# Shaping a nanobody against IL1511

A site that mixes oily side chains, charges and loop backbone poses a chemical problem: how can a binder cover it without stranding polar groups away from water? Here the site belongs to UPF0434 protein IL1511 from Idiomarina loihiensis.

Target sequence: MAIDKTTLAILACPKCKGKLTYYADKDELVCRGERLAYPIDENIPVLIADKARELSSEELEKVPS

Starting nanobody: QVQLVETGGGLVQPGGSLRLSCTASGFTSYNYADNWVRQAPGKGLEWLSGILGNGGTKSYADSVKGRFTISRDNAKNTLYLQMNSLQPDDTAVYFCARARVLVDFSDISNFDYWGQGTQVTVSS

Predicted complex (target, then binder):
């Protein structure tokens, strides 16, 4: 995991405040409710909606819950 | 001891410019995001801008986009906020804060370290 677990535990989606899940395939933090993946840049989460990518239903199924 | 110290505040006329500095000391890691936050009289904290510690990704609140510019000088371990076109609404105490996340809004509960703040007053 590229991000520290204690840091991940306190983070929330900037749009909906929902839980973020680490997506190892892309090294991203996923909000399942918004279907958004936020990038991690040099171990720093970038929780900015304009920098997030949208997930398809197929890709979302690959993200652990 | 880790420390963030803001400087550069003061009194400025409407339409004027001011550059704030925030010097960090005592930190042993460069994996941070640095932020500017302000608190106007009688209001809560307002996030303004953030930048990754490597100077890469930057973000701005809509209220200051186009007027304020965040930057870093990593050789001096110093964060800057260039503020242009200042208006009376920009009057506030300005803080720098360091976090392990870059955000684009006012959920600042994840900011680990804060400076003491510097007063900016825009007076007509």
């Amino acid at each position: 995991m590229a991000i520290d677990k204690t840091t991940l535990a306190i983070l929330a989606c900037p749009k909906c405040k929902g839980k973020l899940t680490y997506y190892a395939d892309k090294d991203e933090l996923v909000c399942r409710g918004e279907r958004l993946a936020y990038p991690i840049d040099e171990n720093i989460p970038v929780l900015i909606a304009d920098k997030a990518r949208e997930l398809s239903s197929e890709e979302l199924e690959k993200v652990p819950s | 001891q880790v420390q963030l110290v803001e400087t550069g505040g003061g009194l400025v006329q409407p339409g004027g410019s001011l550059r704030l500095s925030c010097t960090a000391s005592g930190f042993t890691s460069y994996n941070y995001a640095d932020n500017w936050v302000r608190q106007a009289p009688g209001k809560g904290l307002e996030w303004l801008s953030g930048i990754l510690g490597n100077g890469g990704t930057k973000s701005y609140a809509d209220s200051v986009k186009g007027r304020f510019t965040i930057s870093r000088d990593n050789a001096k371990n110093t964060l800057y906020l260039q503020m242009n076109s200042l208006q009376p609404d920009d009057t506030a105490v300005y803080f720098c804060a360091r976090a392990r996340v870059l955000v684009d809004f006012s959920d600042i509960s994840n900011f680990d370290y804060w400076g003491q703040g510097t007063q900016v007053t825009v007076s007509s």

All structures and binding effects below are computed, with no experimental measurement behind them. Each mutant is made from, and compared with, the incumbent, the best design so far. Mutations are always in the binder, and numbering runs sequentially along each chain, following no antibody scheme.

## Mutant 1

The starting nanobody has no reliable placement on the target. What follows from N to Y at position 31, L to Y at 52, N to H at 54 and T to Q at 57?

This mutant is less likely to bind, by the model, and is dropped. Its placement is also uncertain, so contacts cannot explain why.

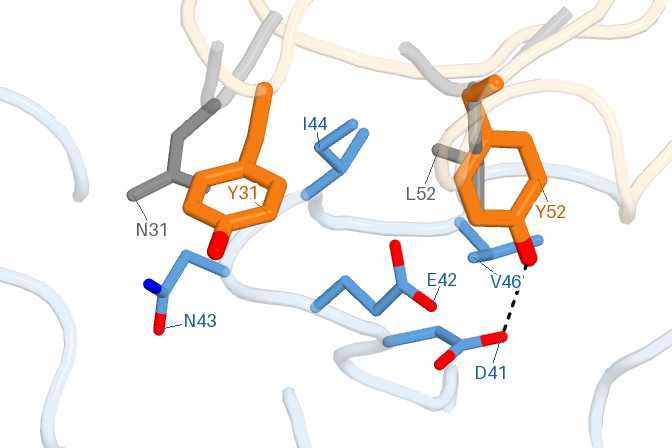
Mutations to Y31 and Y52 near target D41, E42 and I44, with old side chains gray, new ones orange and target residues blue. These views use one predicted model apiece and draw its polar contacts as dashes; the discussion ignores those that don't recur across predictions.

## Mutant 2

From the same start, what about T to Y at position 57, K to I at 58, V to T at 103 and D to E at 104?

These mutations are predicted to boost binding greatly and are carried forward. Y57 lies against target P39, D41, V46 and K51, while the I58 backbone hydrogen-bonds to that lysine. T103 meets target L47. E104 touches target P14 and I48, pairs backbones with L47 and hydrogen-bonds to the A49 backbone. A broad ring and a longer acid plausibly reach more surface, though no mutation is tested alone.

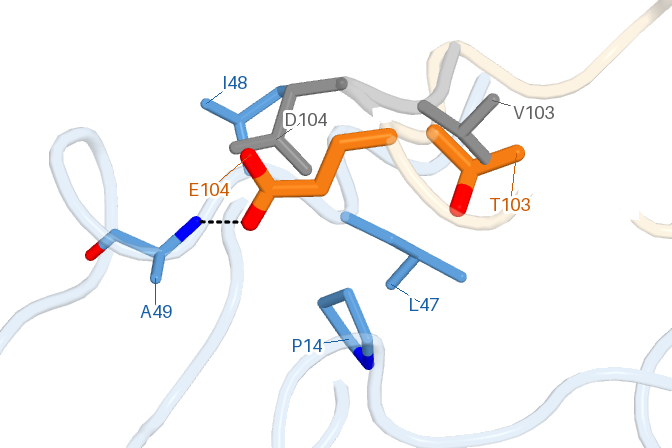
Mutations to T103 and E104, with target P14, L47, I48 and A49.

## Mutant 3

Binder N54 hydrogen-bonds to target D41. L102 pairs backbones with target P45 and L47 and rests on V46 and I48. What comes of N to S at position 54, Y to I at 57, L to F at 102 and T to V at 103?

The set is predicted to impair binding severely, so the incumbent stays. No dependable pose remains, perhaps because two well-connected side chains change shape together.

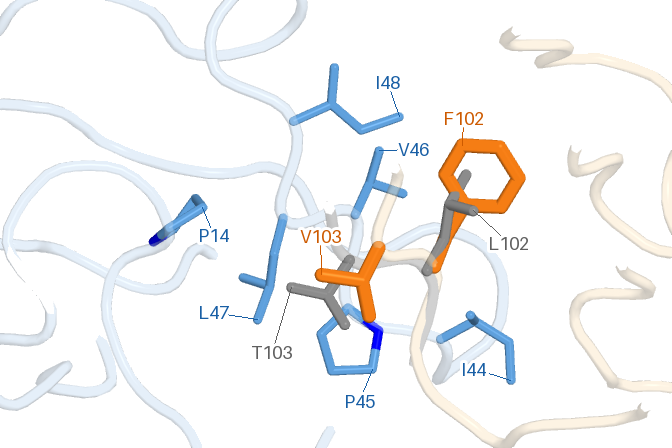
Mutations to F102 and V103, with target P45 through I48.

## Mutant 4

Binder N110 has no lasting contact. How do N to K at position 54, Y to V at 57, T to L at 103 and N to L at 110 fare?

Predicted binding hardly moves, and the incumbent remains. V57 only grazes the target, but K54 engages target E42, L103 meets L47 and L110 reaches I10. Binder R100 gains a salt bridge to target D4. Such gains may offset the missing ring.

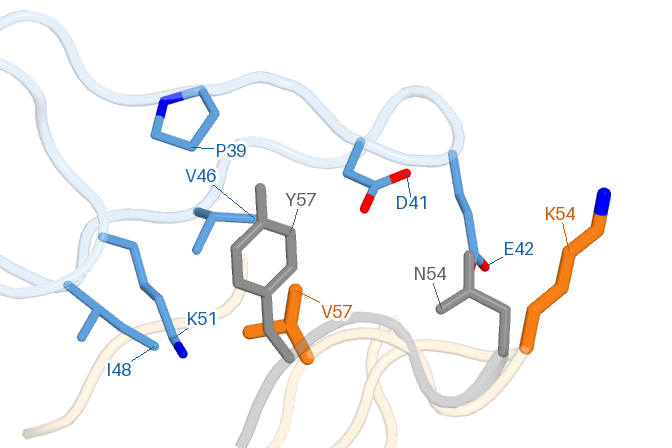
Mutations to K54 and V57, with target D41, E42 and V46.

## Mutant 5

Binder A33 brushes target I44, and the I58 backbone bonds to target K51. What happens with A to G at position 33, I to K at 58, T to V at 103 and N to L at 110?

By the model, this mutant is less likely to bind, and it is discarded. The bond to target K51 disappears, as do binder N31's contacts with target E42 and I44. Repulsion between the lysines is one possible contributor.

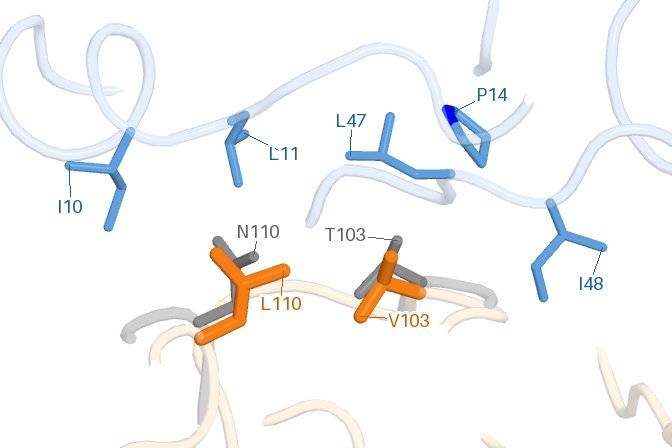
Mutations to V103 and L110, with target I10, L11 and L47.

## Mutant 6

What about G to S at position 53, A to S at 99, F to Y at 105 and S to G at 109? Only F105 makes steady contact, with target P14 and K17.

The combination is predicted to improve binding and becomes the incumbent. None of the new residues holds a steady contact. T103 gains a hydrogen bond to the target's L47 backbone, while E104 loses its bonds to L47 and A49. These contacts leave the gain unexplained.

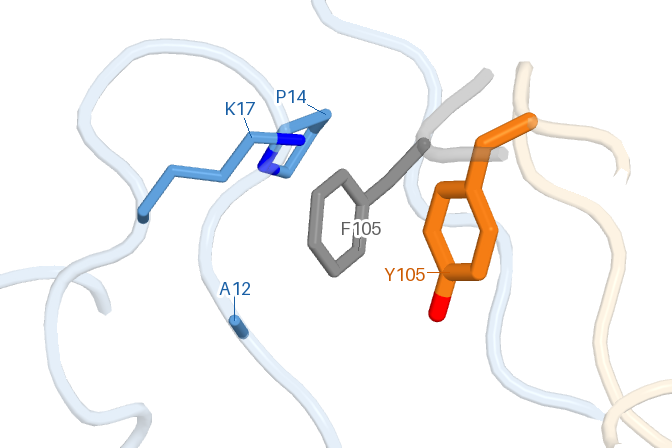
F to Y at position 105, with target A12, P14 and K17.

## Mutant 7

Do S to G at position 106 and N to L at 110 matter, when neither old residue steadily touches the target?

Modelled binding stays level, and neither is kept. L110 settles against target I10 and L11, a reasonable hydrophobic match that brings no evident net benefit.

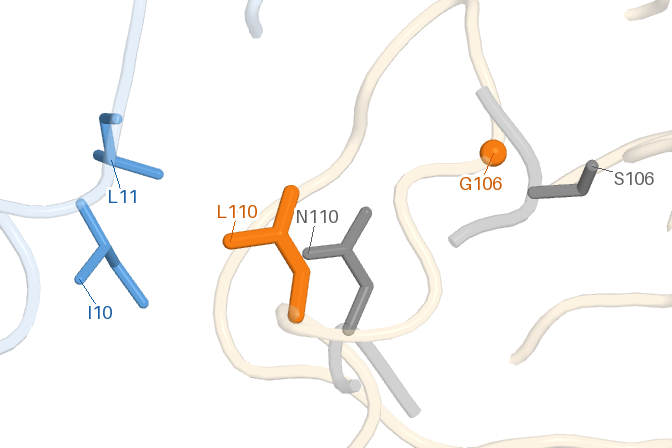
Mutations to G106 and L110, with target I10 and L11.

## Mutant 8

Binder R100 skims target N43, I44 and P45. What results from R to N at position 100 with N to L at 110?

The prediction is essentially unchanged, leaving the incumbent in place. N100 skims the same residues and L110 meets target I10, suggesting that the arginine is dispensable here.

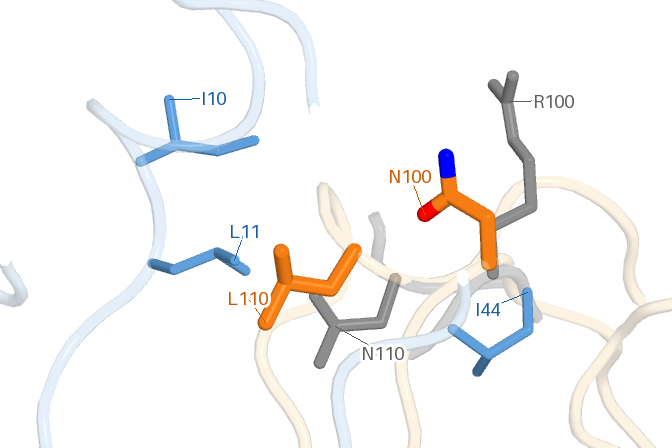
Mutations to N100 and L110, with target I10, L11 and I44.

## Mutant 9

Binder N54 and Y57 share target D41, while L102 covers target V46 and I48. What follows from N to S at position 54, Y to T at 57, R to H at 100 and L to F at 102?

Together they are predicted to diminish binding sharply and are rejected. S54 bonds to target E42, and F102 retains leucine's contacts. T57 bonds to target D41 but lacks the ring's broad packing, a possible cause.

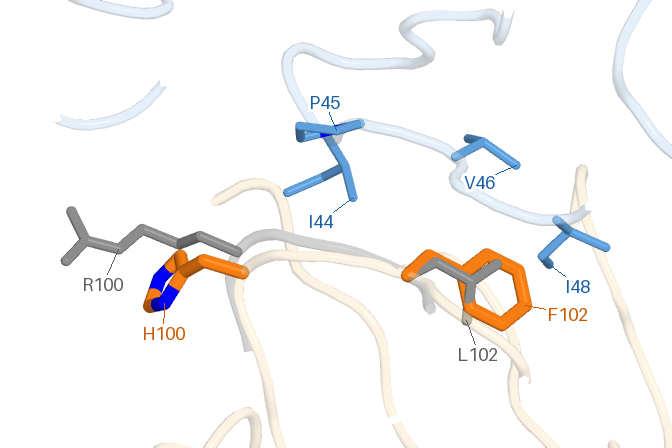
Mutations to H100 and F102, with target I44, P45, V46 and I48.

## Mutant 10

Binder D112 lacks a steady partner on the target. How do N to S at position 54, R to N at 100, S to G at 106 and D to Q at 112 fare?

This mutant is about as likely to bind, by the model, and is not adopted. S54 preserves the bond to target D41, so another small polar residue seems adequate there.

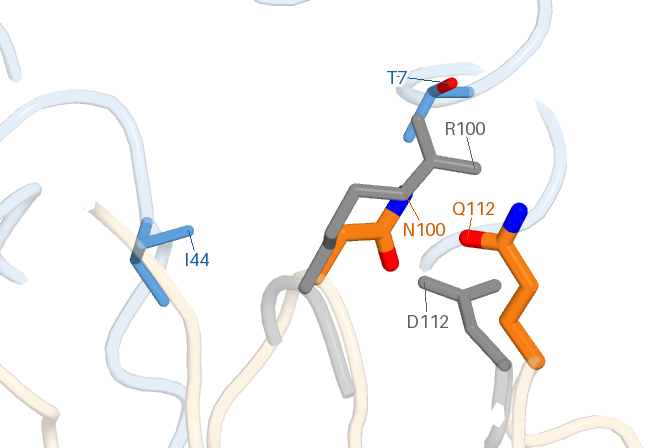
Mutations to N100 and Q112, with target T7 and I44.

## Mutant 11

Binder I58 now just grazes target K51, and T103 bonds to the target's L47 backbone. What about I to Y at position 58 and T to L at 103?

Computed binding is similar, and the incumbent stands. Y58 also grazes the lysine, while L103 trades the hydrogen bond for packing against target L47, perhaps an even exchange.

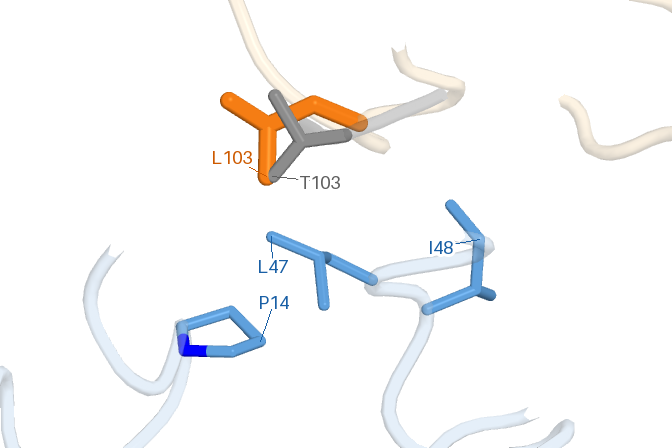
T to L at position 103, with target P14, L47 and I48.

## Mutant 12

What comes of Y to I at position 57, L to V at 102, Y to F at 105 and D to E at 112? Both Y57 and L102 touch target V46, while the others have no steady contact.

The model makes this mutant far less likely to bind, and it is set aside. Its placement becomes unreliable. Smaller, beta-branched side chains at 57 and 102 may fit poorly together.

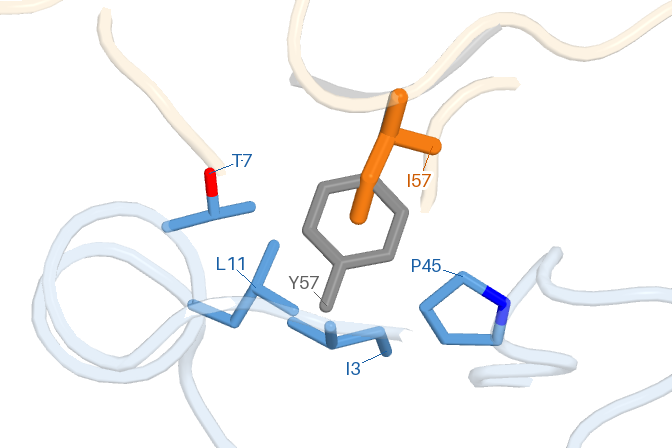
Y to I at position 57, with the old binder overlaid on the new pose, near target I3, T7, L11 and P45.

## Mutant 13

Binder Y30 has no stable contact, whereas Y57 spans target P39, D41, V46 and K51. What happens with Y to R at position 30, N to S at 54, Y to R at 57 and R to H at 100?

They are predicted to impair binding greatly, so none is kept. R57 forms a salt bridge with target D41 and still touches P39 and V46, but loses K51. Pairing charges may not repay the cost of stripping away their water, although the other mutations could also contribute.

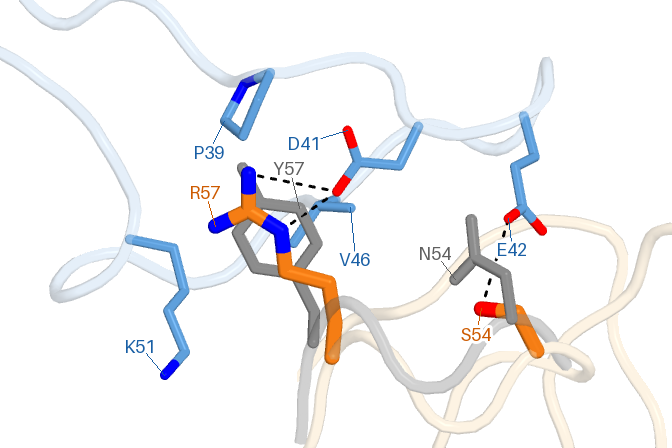
Mutations to S54 and R57, with target D41, E42 and K51.

## Mutant 14

Do I to A at position 108 and D to Q at 112 matter, with neither old residue in steady contact?

The pair is predicted to boost binding and is carried forward. Neither new residue engages the target. Elsewhere, binder W47 meets target I48, binder K65 forms a salt bridge with target D50, and I58 regains its backbone bond to target K51. The effect is probably indirect, perhaps through loop shape.

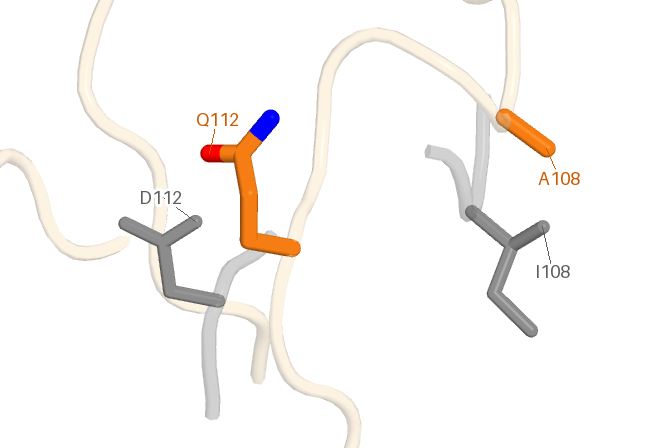
Mutations to A108 and Q112, with no target residue near enough to draw.

## Mutant 15

Binder Y32 brushes target I44, and Y57 still spans its patch. What results from Y to M at position 32 and Y to W at 57?

These mutations are predicted to diminish binding steeply, and the incumbent holds. W57 keeps tyrosine's partners and adds a hydrogen bond to target D41. However, binder N31 loses target E42 and I44, and binder W47 loses target I48. Either the larger ring or the methionine may shift the fit.

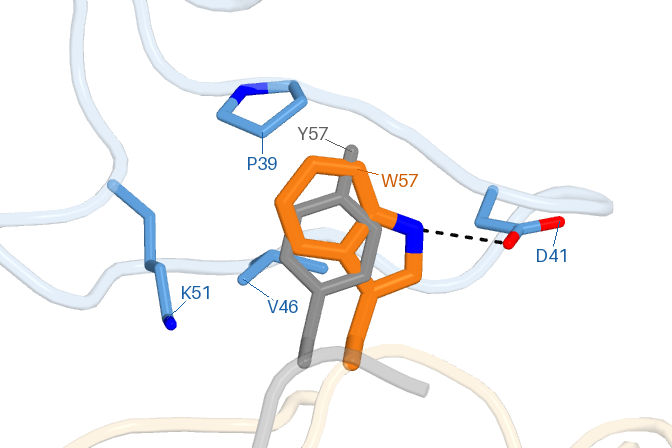
Y to W at position 57, with target P39, D41, V46 and K51.

## What this target wants

The best design is mutant 14, which also carries the mutations of mutants 2 and 6. By the model, it is far more likely to bind than the start, and its interface is confidently predicted.

Final sequence: QVQLVETGGGLVQPGGSLRLSCTASGFTSYNYADNWVRQAPGKGLEWLSGILSNGGYISYADSVKGRFTISRDNAKNTLYLQMNSLQPDDTAVYFCARSRVLTEYSDAGNFQYWGQGTQVTVSS

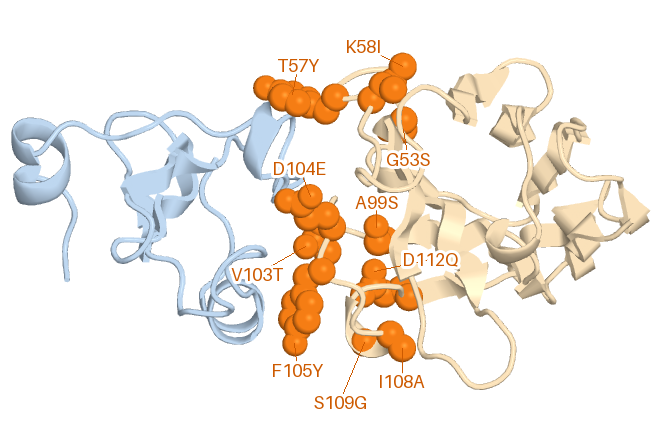
The final complex, with the target pale blue, the binder pale orange and side chains that differ from the start as orange spheres.

The predictions favor a CDR3 loop that pairs backbones with target P45 and L47. Aliphatic V101 and L102 cover the surrounding hydrophobic surface, E104 reaches the target's A49 backbone, and aromatic Y105 lies against target A12, P14 and K17. Binder position 103 appears to accept threonine or leucine.

In CDR2, they favor tyrosine at 57 across target P39, D41, V46 and K51, supported by hydrophobic L52 and a small hydrogen-bonding residue at 54. Binder N31, W47, S59, K65 and the I58 backbone complete the interface.

They discourage replacing Y57, especially together with L102, although neither was changed alone and valine at 57 breaks even in one combination. Leucine at 110 adds contact without evident gain, and a new salt bridge or hydrogen bond does not ensure better predicted binding.